How does a nanobody grip a surface where greasy side chains lie among charges of both signs? This site on a DeoR family transcriptional regulator from Prevotella mixes leucine, valine and methionine with lysines and acids, so a binder must cover nonpolar patches without leaving buried charges unpaired.

Target sequence: MGNFNERQAQIIKLFADEPTAMVTIKDLEVKFGVSPTTAKSDIIGLLGENIVSEISLNKVKRAYIKGDGLDELLSKA

Starting nanobody: QVQLVESGGGLVQAGGSLRLSCAASGFTSRLDPVAWFRRAPGKEREFVAYIYWLSGDTEYTDSVKGRFTISRDHAKNTVSLQMNSLRPEDTAVYYCAKQDWSEYRIRVYWGQGTRVTVSA

In silico complex, binder last:
């Protein structure tokens, strides 16, 4: 069972409310007041469930968009 | 009312320069990135550059690094994209986008786009 912490639940809600959003790790650090490591850990959990998908901004920077699994998750909730 | 208006597009020879501008009005928050995306004929919209309004932090897609510079003007509430050493591959409709973060949600606003054509 996919247990999500409060920050992850908010990320799920942000993408559910605005499916075209693109967020970076820095966006999450600022939003939640957490370290880069913590923000990355939250995103890794969501990537593993296909709730978000990773895109490359360039060779070193990534951003995160709505994944195909988000709609599936929301239909089961 | 919330509005983004792009300007500065046009036809230019390869090797030339253009400066795009994105004027923003009606936004209630400044804690967001403003970005440029582009869509070439027959392709999906792709990321070009962003700037964080407060910090000034920037990023660029690899193909434009060293040629394009994104900047912001707090007084005019605008974001600009200086495009130098233009190539035919830069031909696209360029869009600015702003993510507007609030306590309760995120919203993404898109401009209508400005066309850039780079002739060989």
């Amino acid at each position: 069972m996919g247990n999500f912490n409060e920050r992850q639940a908010q990320i799920i809600k942000l993408f559910a409310d605005e499916p075209t959003a693109m967020v970076t790790i820095k966006d999450l650090e600022v939003k939640f007041g957490v370290s880069p490591t913590t923000a990355k850990s939250d995103i890794i959990g969501l990537l593993g469930e296909n709730i978000v998908s990773e895109i490359s901004l360039n060779k070193v920077k990534r951003a995160y968009i709505k994944g195909d699994g988000l709609d599936e998750l929301l239909s089961k909730a | 009312q919330v509005q983004l208006v792009e300007s500065g597009g046009g036809l230019v020879q390869a090797g030339g320069s253009l400066r795009l501008s994105c004027a923003a009005s009606g936004f209630t928050s400044r804690l967001d990135p403003v970005a440029w995306f582009r869509r070439a004929p027959g392709k999906e919209r792709e990321f070009v550059a962003y700037i964080y309004w407060l910090s000034g932090d920037t990023e660029y897609t690899d193909s434009v690094k060293g040629r394009f510079t994104i900047s912001r003007d707090h007084a005019k509430n605008t974001v600009s994209l200086q495009m130098n050493s233009l190539r035919p591959e830069d031909t696209a409709v360029y869009y600015c986008a702003k993510q507007d973060w609030s306590e309760y949600r995120i919203r993404v606003y898109w401009g209508q786009g400005t066309r850039v054509t780079v002739s060989a």

Every structure here is computed, and every change in binding is a prediction rather than a measurement. Numbering runs sequentially along each chain, not by an antibody scheme.

At the start, the binder's CDR2 faces target Thr24, Lys26 and Asp27 and, with nearby framework residues, the target loop from Leu57 to Lys61. CDR3 lies across target Leu14, Glu18, Ala21 and their neighbours. Each design mutates the reference, meaning the best nanobody so far, and is compared with it.

## Ser55→Asp

Ser55 in CDR2 only grazes target Lys26. What does an aspartate do here?

Prediction: This design binds better in the model and becomes the reference. Asp55 forms a salt bridge with target Lys26, whose positive charge apparently welcomes another acid alongside binder Asp57.

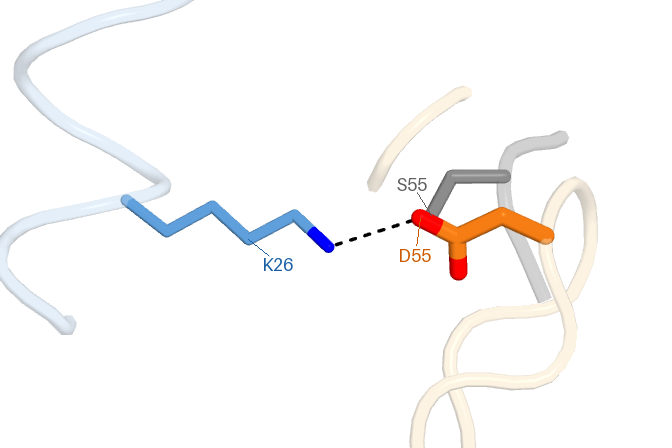
Ser55→Asp beside target Lys26, with the old side chain gray, the new one orange and the target's residues blue. Dashes in these pictures mark polar contacts in a single prediction; the text follows the consensus of the predictions, so the two can differ.

## Glu59→Arg and Val108→Asn

Glu59 in CDR2 hydrogen-bonds to target Asn58 and rests against it and Lys61. Val108 in CDR3 touches target Glu18 and Ala21, with a backbone hydrogen bond to the former. What if both change?

Prediction: Computed affinity falls sharply, and no reliable binding arrangement emerges. Reversing a charge near a lysine and making a nonpolar contact polar could each contribute.

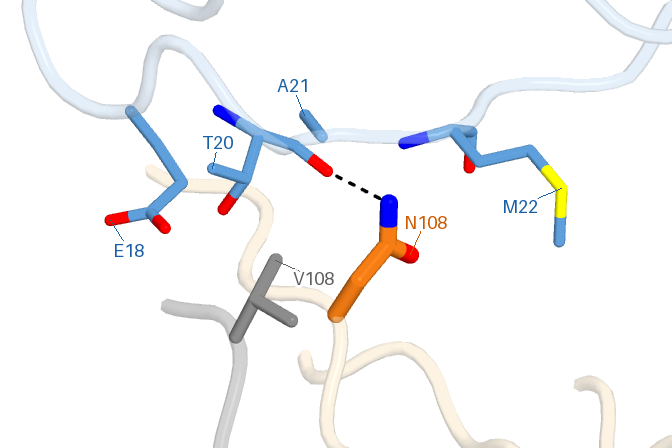
Val108→Asn with target Glu18, Thr20, Ala21 and Met22.

## Asp57→Arg

Asp57 in CDR2 makes a salt bridge with target Lys26. How does arginine compare?

Prediction: The design is expected to be a weaker binder. Its placement is uncertain, but exchanging attraction to the lysine for repulsion is a likely cause.

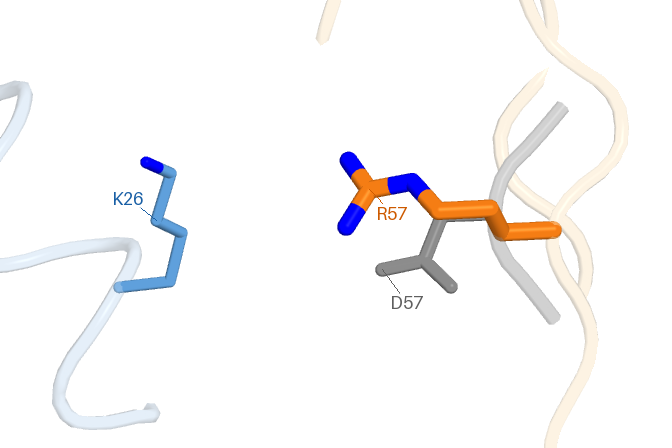
Asp57→Arg next to target Lys26.

## Glu59→His

What happens when histidine takes the place of Glu59 against target Asn58 and Lys61?

Prediction: Modelled binding is weaker. His59 still lies against target Lys61 but loses contact with Asn58, hydrogen bond included. A mostly neutral ring seems a poor substitute for the carboxylate.

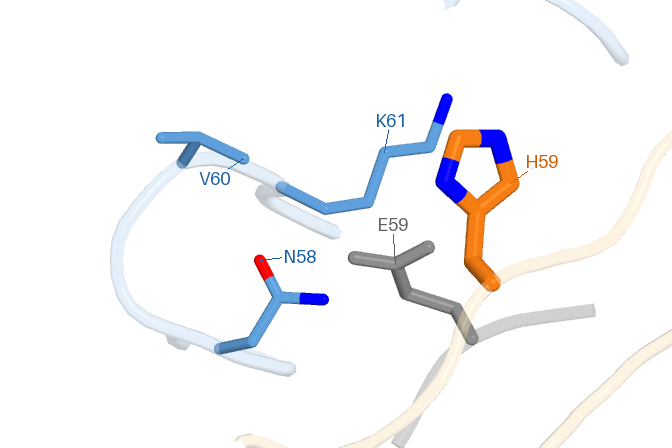
Glu59→His with target Asn58, Val60 and Lys61.

## Tyr50→Ile and Asp55→Gln

In CDR2, Tyr50 leans on target Leu57, and Asp55 pairs with target Lys26. What follows from a branched hydrocarbon and a neutral amide in their places?

Prediction: The pair is predicted to bind worse. Ile50 only brushes target Met22, and Gln55 finds no lasting partner. Binder Asp57 and Tyr52 also let go of target Lys26, and Tyr52 loses its hydrogen bond to target Asp27, although binder Glu103 gains a backbone hydrogen bond to target Lys31. CDR2 appears to loosen, and either mutation could be responsible.

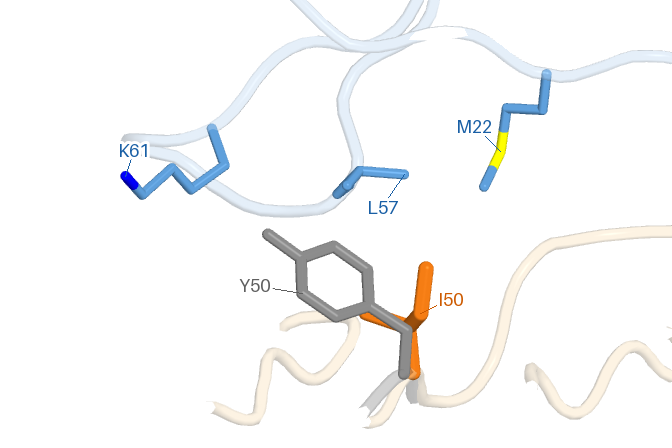
Tyr50→Ile with target Met22, Leu57 and Lys61.

## Glu59→Met and Ile106→Leu

Ile106 in CDR3 sits against target Leu14 and Glu18, while Glu59 meets target Asn58 and Lys61. How do leucine at 106 and methionine at 59 fare together?

Prediction: This is a poorer predicted binder, with no dependable model of its contacts. Methionine cannot reproduce a carboxylate's hydrogen bonding, though leucine's different branching may matter too.

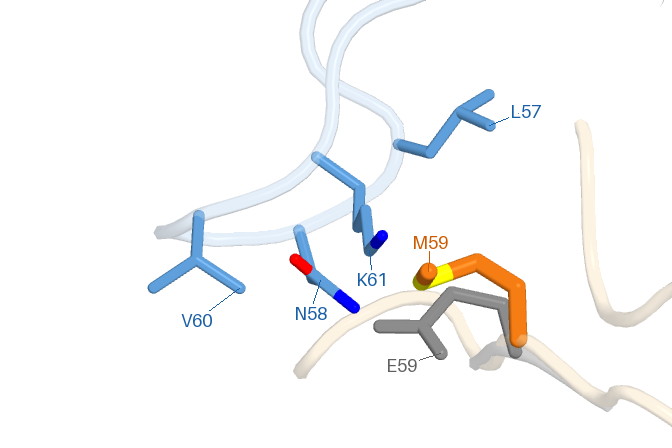
Glu59→Met with target Leu57, Asn58, Val60 and Lys61.

## Tyr52→Thr

Tyr52 in CDR2 hydrogen-bonds to target Thr24 and Asp27 and lies along Lys26. What does threonine, which also carries a hydroxyl, do here?

Prediction: Expected binding is much weaker, and the complex cannot be placed with confidence. Threonine is probably too short to reach the same partners.

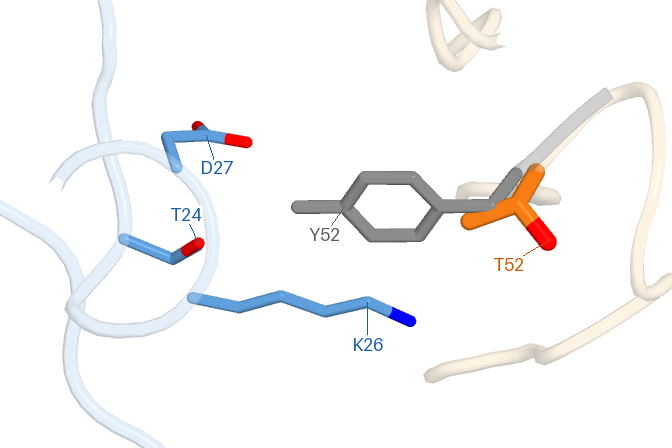
Tyr52→Thr, overlaid on the earlier design's pose, with target Thr24, Lys26 and Asp27.

## Tyr52→Ser

And if unbranched serine replaces Tyr52 opposite target Thr24, Lys26 and Asp27?

Prediction: Modelled affinity again falls steeply, with the contacts unresolved. This suggests that the trouble lies in losing the ring's reach and bulk, whatever the branching.

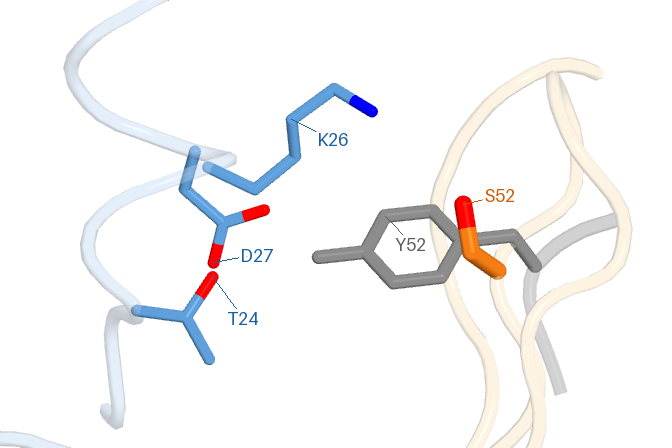
Tyr52→Ser with target Thr24, Lys26 and Asp27.

## Trp101→Asn

Trp101 in CDR3 spreads over target Leu14, Val23, Asp27 and Lys31. What is the effect of a compact amide?

Prediction: The design is predicted to bind far worse and has no trustworthy pose. Asparagine presumably cannot cover the nonpolar surface that the broad indole ring shields.

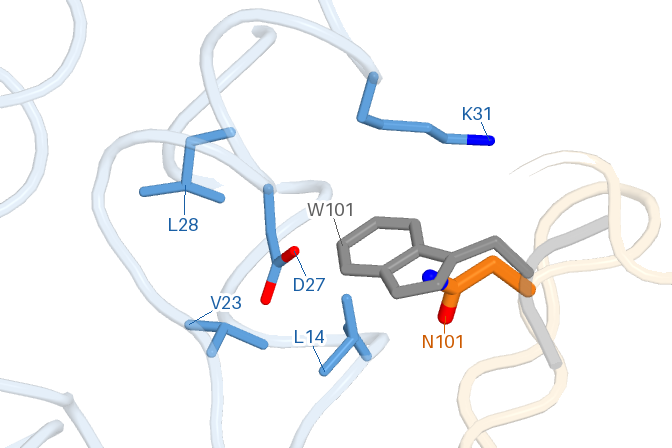
Trp101→Asn, overlaid on the earlier design's pose, with target Leu14, Val23, Asp27, Leu28 and Lys31.

## Tyr52→Arg

Tyr52 touches both an acid and a base, target Asp27 and Lys26. How does a long, positive side chain behave there?

Prediction: Computed binding is weaker. Arg52 forms a salt bridge with target Asp27, but tyrosine's other contacts disappear, as does the bridge from binder Asp57 to target Lys26. The new ion pair seems to cost more than it returns.

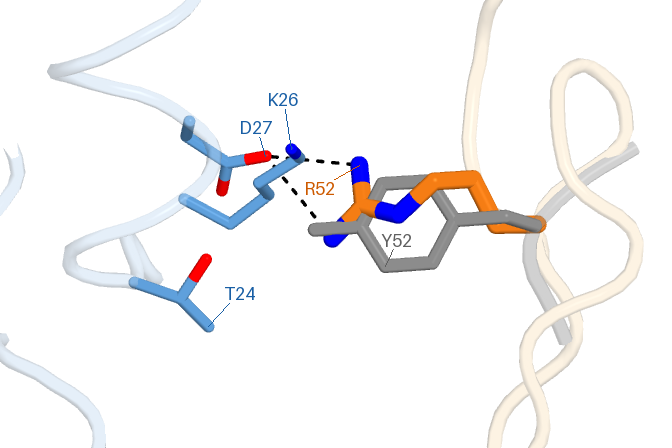
Tyr52→Arg with target Thr24, Lys26 and Asp27.

## Ile106→Glu

Ile106 nestles against target Leu14 and Glu18. What if it becomes an acid?

Prediction: A much weaker binder is expected. The geometry is uncertain, but glutamate would plausibly be poorly hydrated beside the leucine and repelled by the target's own glutamate.

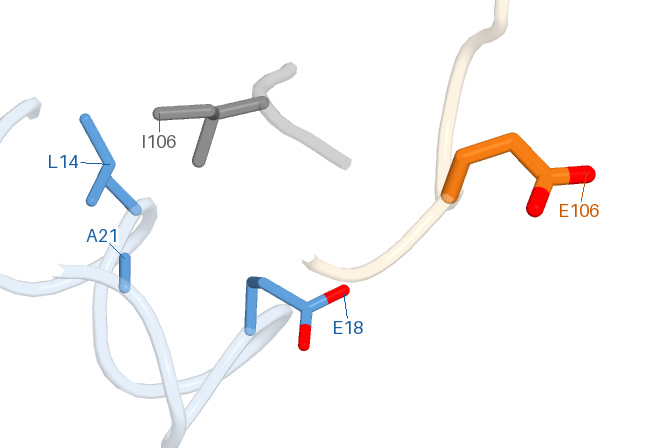
Ile106→Glu, overlaid on the earlier design's pose, with target Leu14, Glu18 and Ala21.

## Tyr52→Gln

Glutamine can donate and accept hydrogen bonds. How does it compare with Tyr52, which bonds to target Thr24 and Asp27?

Prediction: Affinity falls in the computation, and no clear interface emerges. The loss is milder than with serine or threonine, perhaps because glutamine retains more reach.

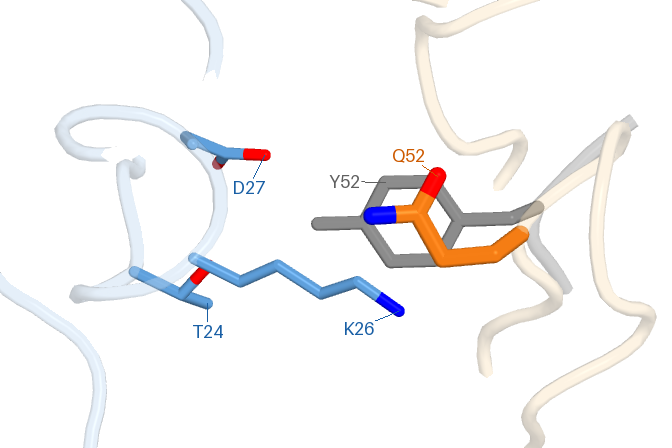
Tyr52→Gln with target Thr24, Lys26 and Asp27.

## Glu59→Asp

Glu59 hydrogen-bonds to target Asn58 and also touches Lys61. Does shortening the acid change anything?

Prediction: Modelled binding is about the same, so the reference keeps Glu59. Asp59 preserves the hydrogen bond but gives up the packing, while binder Glu103 gains a backbone hydrogen bond to target Lys31. The carboxylate appears to matter more than the length.

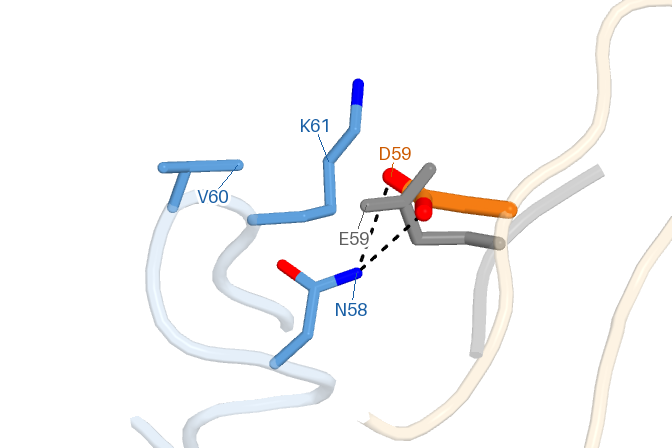
Glu59→Asp with target Asn58, Val60 and Lys61.

## Glu59→Tyr and Ile106→Leu

Suppose tyrosine replaces Glu59 at target Asn58 and Lys61, while leucine replaces Ile106 at target Leu14 and Glu18. Which way does the design go?

Prediction: It is predicted to bind worse, with contacts too uncertain to read. Losing the acid fits the other results at 59, but the leucine's share cannot be separated.

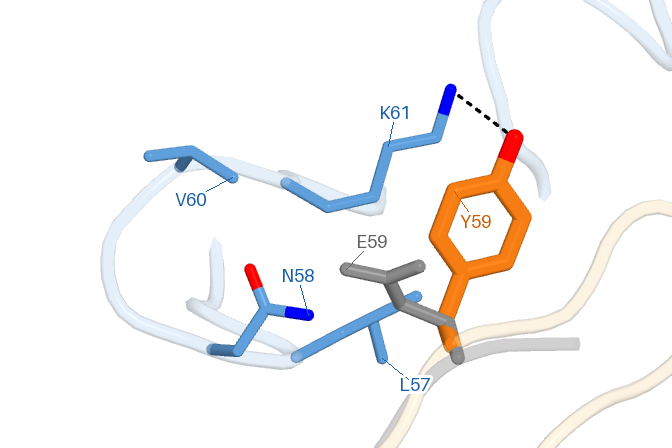
Glu59→Tyr with target Leu57, Asn58, Val60 and Lys61.

## Tyr52→Met

What does long, nonpolar methionine do where Tyr52 meets target Thr24, Lys26 and Asp27?

Prediction: The result is a poorer predicted binder without a settled pose. Methionine may supply some bulk, but it lacks the hydroxyl for tyrosine's hydrogen bonds.

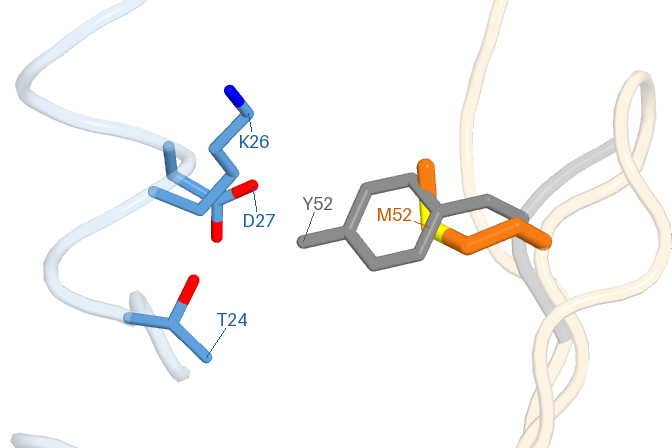
Tyr52→Met with target Thr24, Lys26 and Asp27.

## Leu54→Arg and Glu103→Asp

Leu54 in CDR2 has no consistent contact with the target, and Glu103 in CDR3 just skims target Lys31. What comes of charging the first and shortening the second?

Prediction: Computed affinity rises, and both mutations join Asp55 in the reference. Asp103 makes a backbone hydrogen bond to target Lys31, binder Leu31 settles against target Asp27, and Arg54 remains without a steady partner. A closer fit along this helix may help. However, a similar backbone bond appears in earlier designs that do not improve, so the contacts explain little, and neither mutation alone earns the credit.

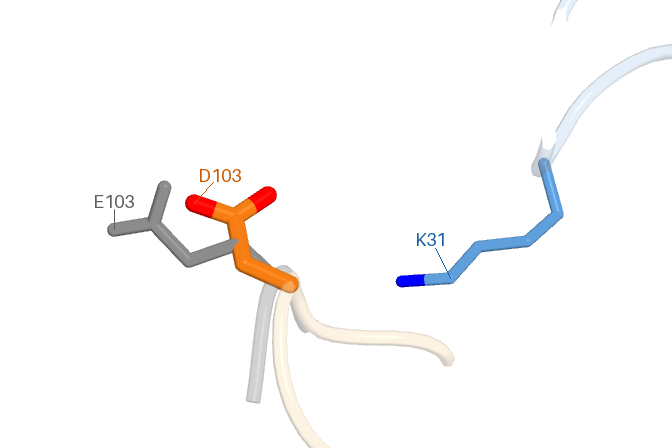
Glu103→Asp beside target Lys31.

## Pro33→Arg

Pro33 in CDR1 makes no sustained contact with the target. What happens with arginine in its place?

Prediction: The design is expected to be a far stronger binder and becomes the reference. Arg33 forms a salt bridge with target Asp27 and hydrogen-bonds to the backbone of target Met22. Binder Tyr50 now meets target Met22 and Thr24, and binder Trp110 hydrogen-bonds to target Thr20. Some packing is lost, from binder Tyr52, Glu59 and Val108 onto target Asp27, Asn58 and Ala21 respectively. Arginine probably succeeds here because it reaches the acid while leaving Tyr52's hydrogen bonds intact.

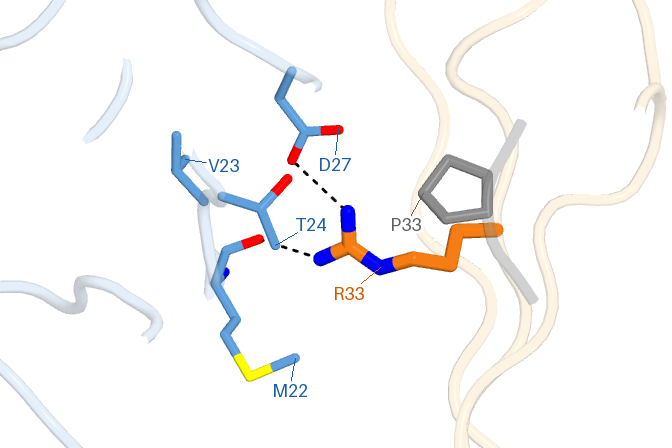
Pro33→Arg with target Met22, Val23, Thr24 and Asp27.

## Arg30→Val

Arg30 in CDR1 rests on target Val30. How does a small hydrophobic side chain compare?

Prediction: Expected affinity is essentially unchanged, and the reference keeps Arg30. The new valine scarcely reaches the target's valine, suggesting that this contact contributes little.

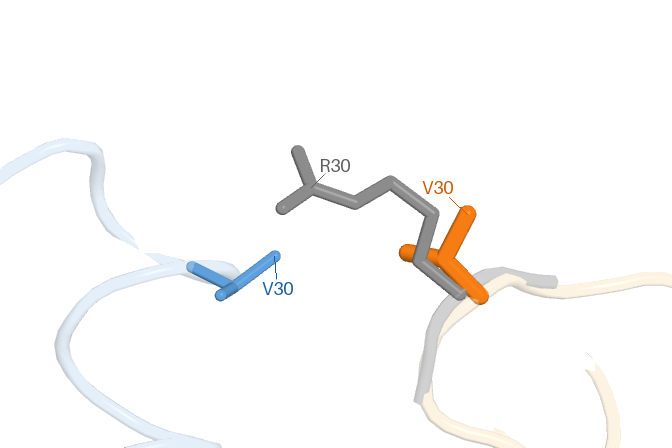
Binder Arg30→Val beside target Val30.

## Glu59→Arg

Glu59 still hydrogen-bonds to target Asn58 and touches Lys61. What does arginine do as a single mutation in this reference?

Prediction: Binding is weaker in the model. Arg59 loses the hydrogen bond and lies against target Lys61, where the like charges probably repel.

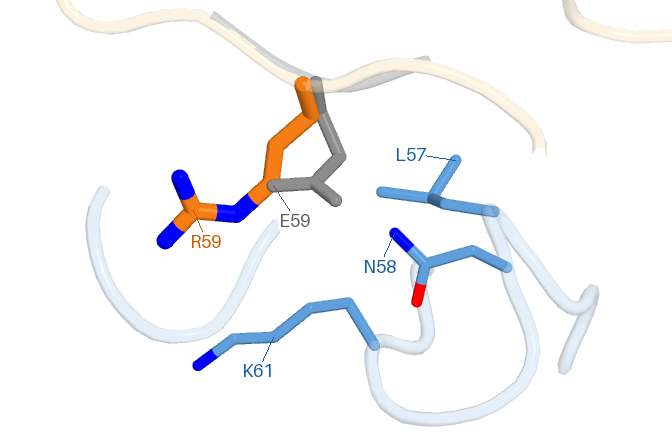
Glu59→Arg with target Leu57, Asn58 and Lys61.

## What this target wants

The best design carries Pro33→Arg, Leu54→Arg, Ser55→Asp and Glu103→Asp. It is predicted to bind far better than the start, and its interface is modelled with confidence.

Final nanobody: QVQLVESGGGLVQAGGSLRLSCAASGFTSRLDRVAWFRRAPGKEREFVAYIYWRDGDTEYTDSVKGRFTISRDHAKNTVSLQMNSLRPEDTAVYYCAKQDWSDYRIRVYWGQGTRVTVSA

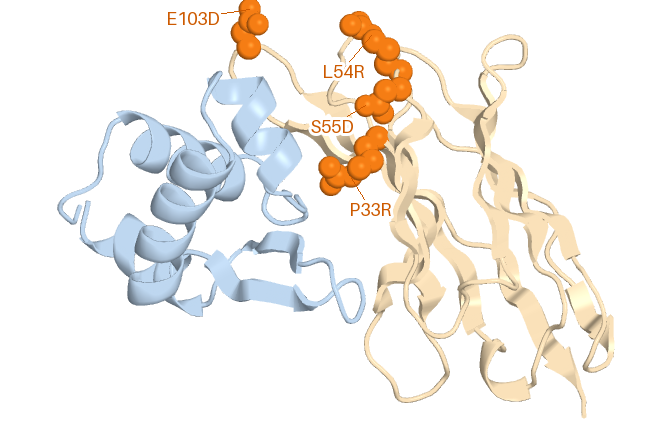
The final complex, with the target pale blue, the binder pale orange and the side chains that differ from the start as orange spheres.

The predictions favor charges matched to their local partners: acids at binder positions 55 and 57 for target Lys26, arginine at 33 for target Asp27 and the Met22 backbone, and either acid at 59 near target Asn58 and Lys61. They also favor keeping the binder's Tyr52 for its ring and hydroxyl, and its Trp101 and Ile106 as hydrophobic cover around target Leu14. Binder Arg54 and Asp103 are supported only as a pair.

They disfavor arginine at binder positions 52, 57 or 59, close to the target's lysines, as well as an acid at 106 and small polar replacements for the aromatic side chains at 52 and 101.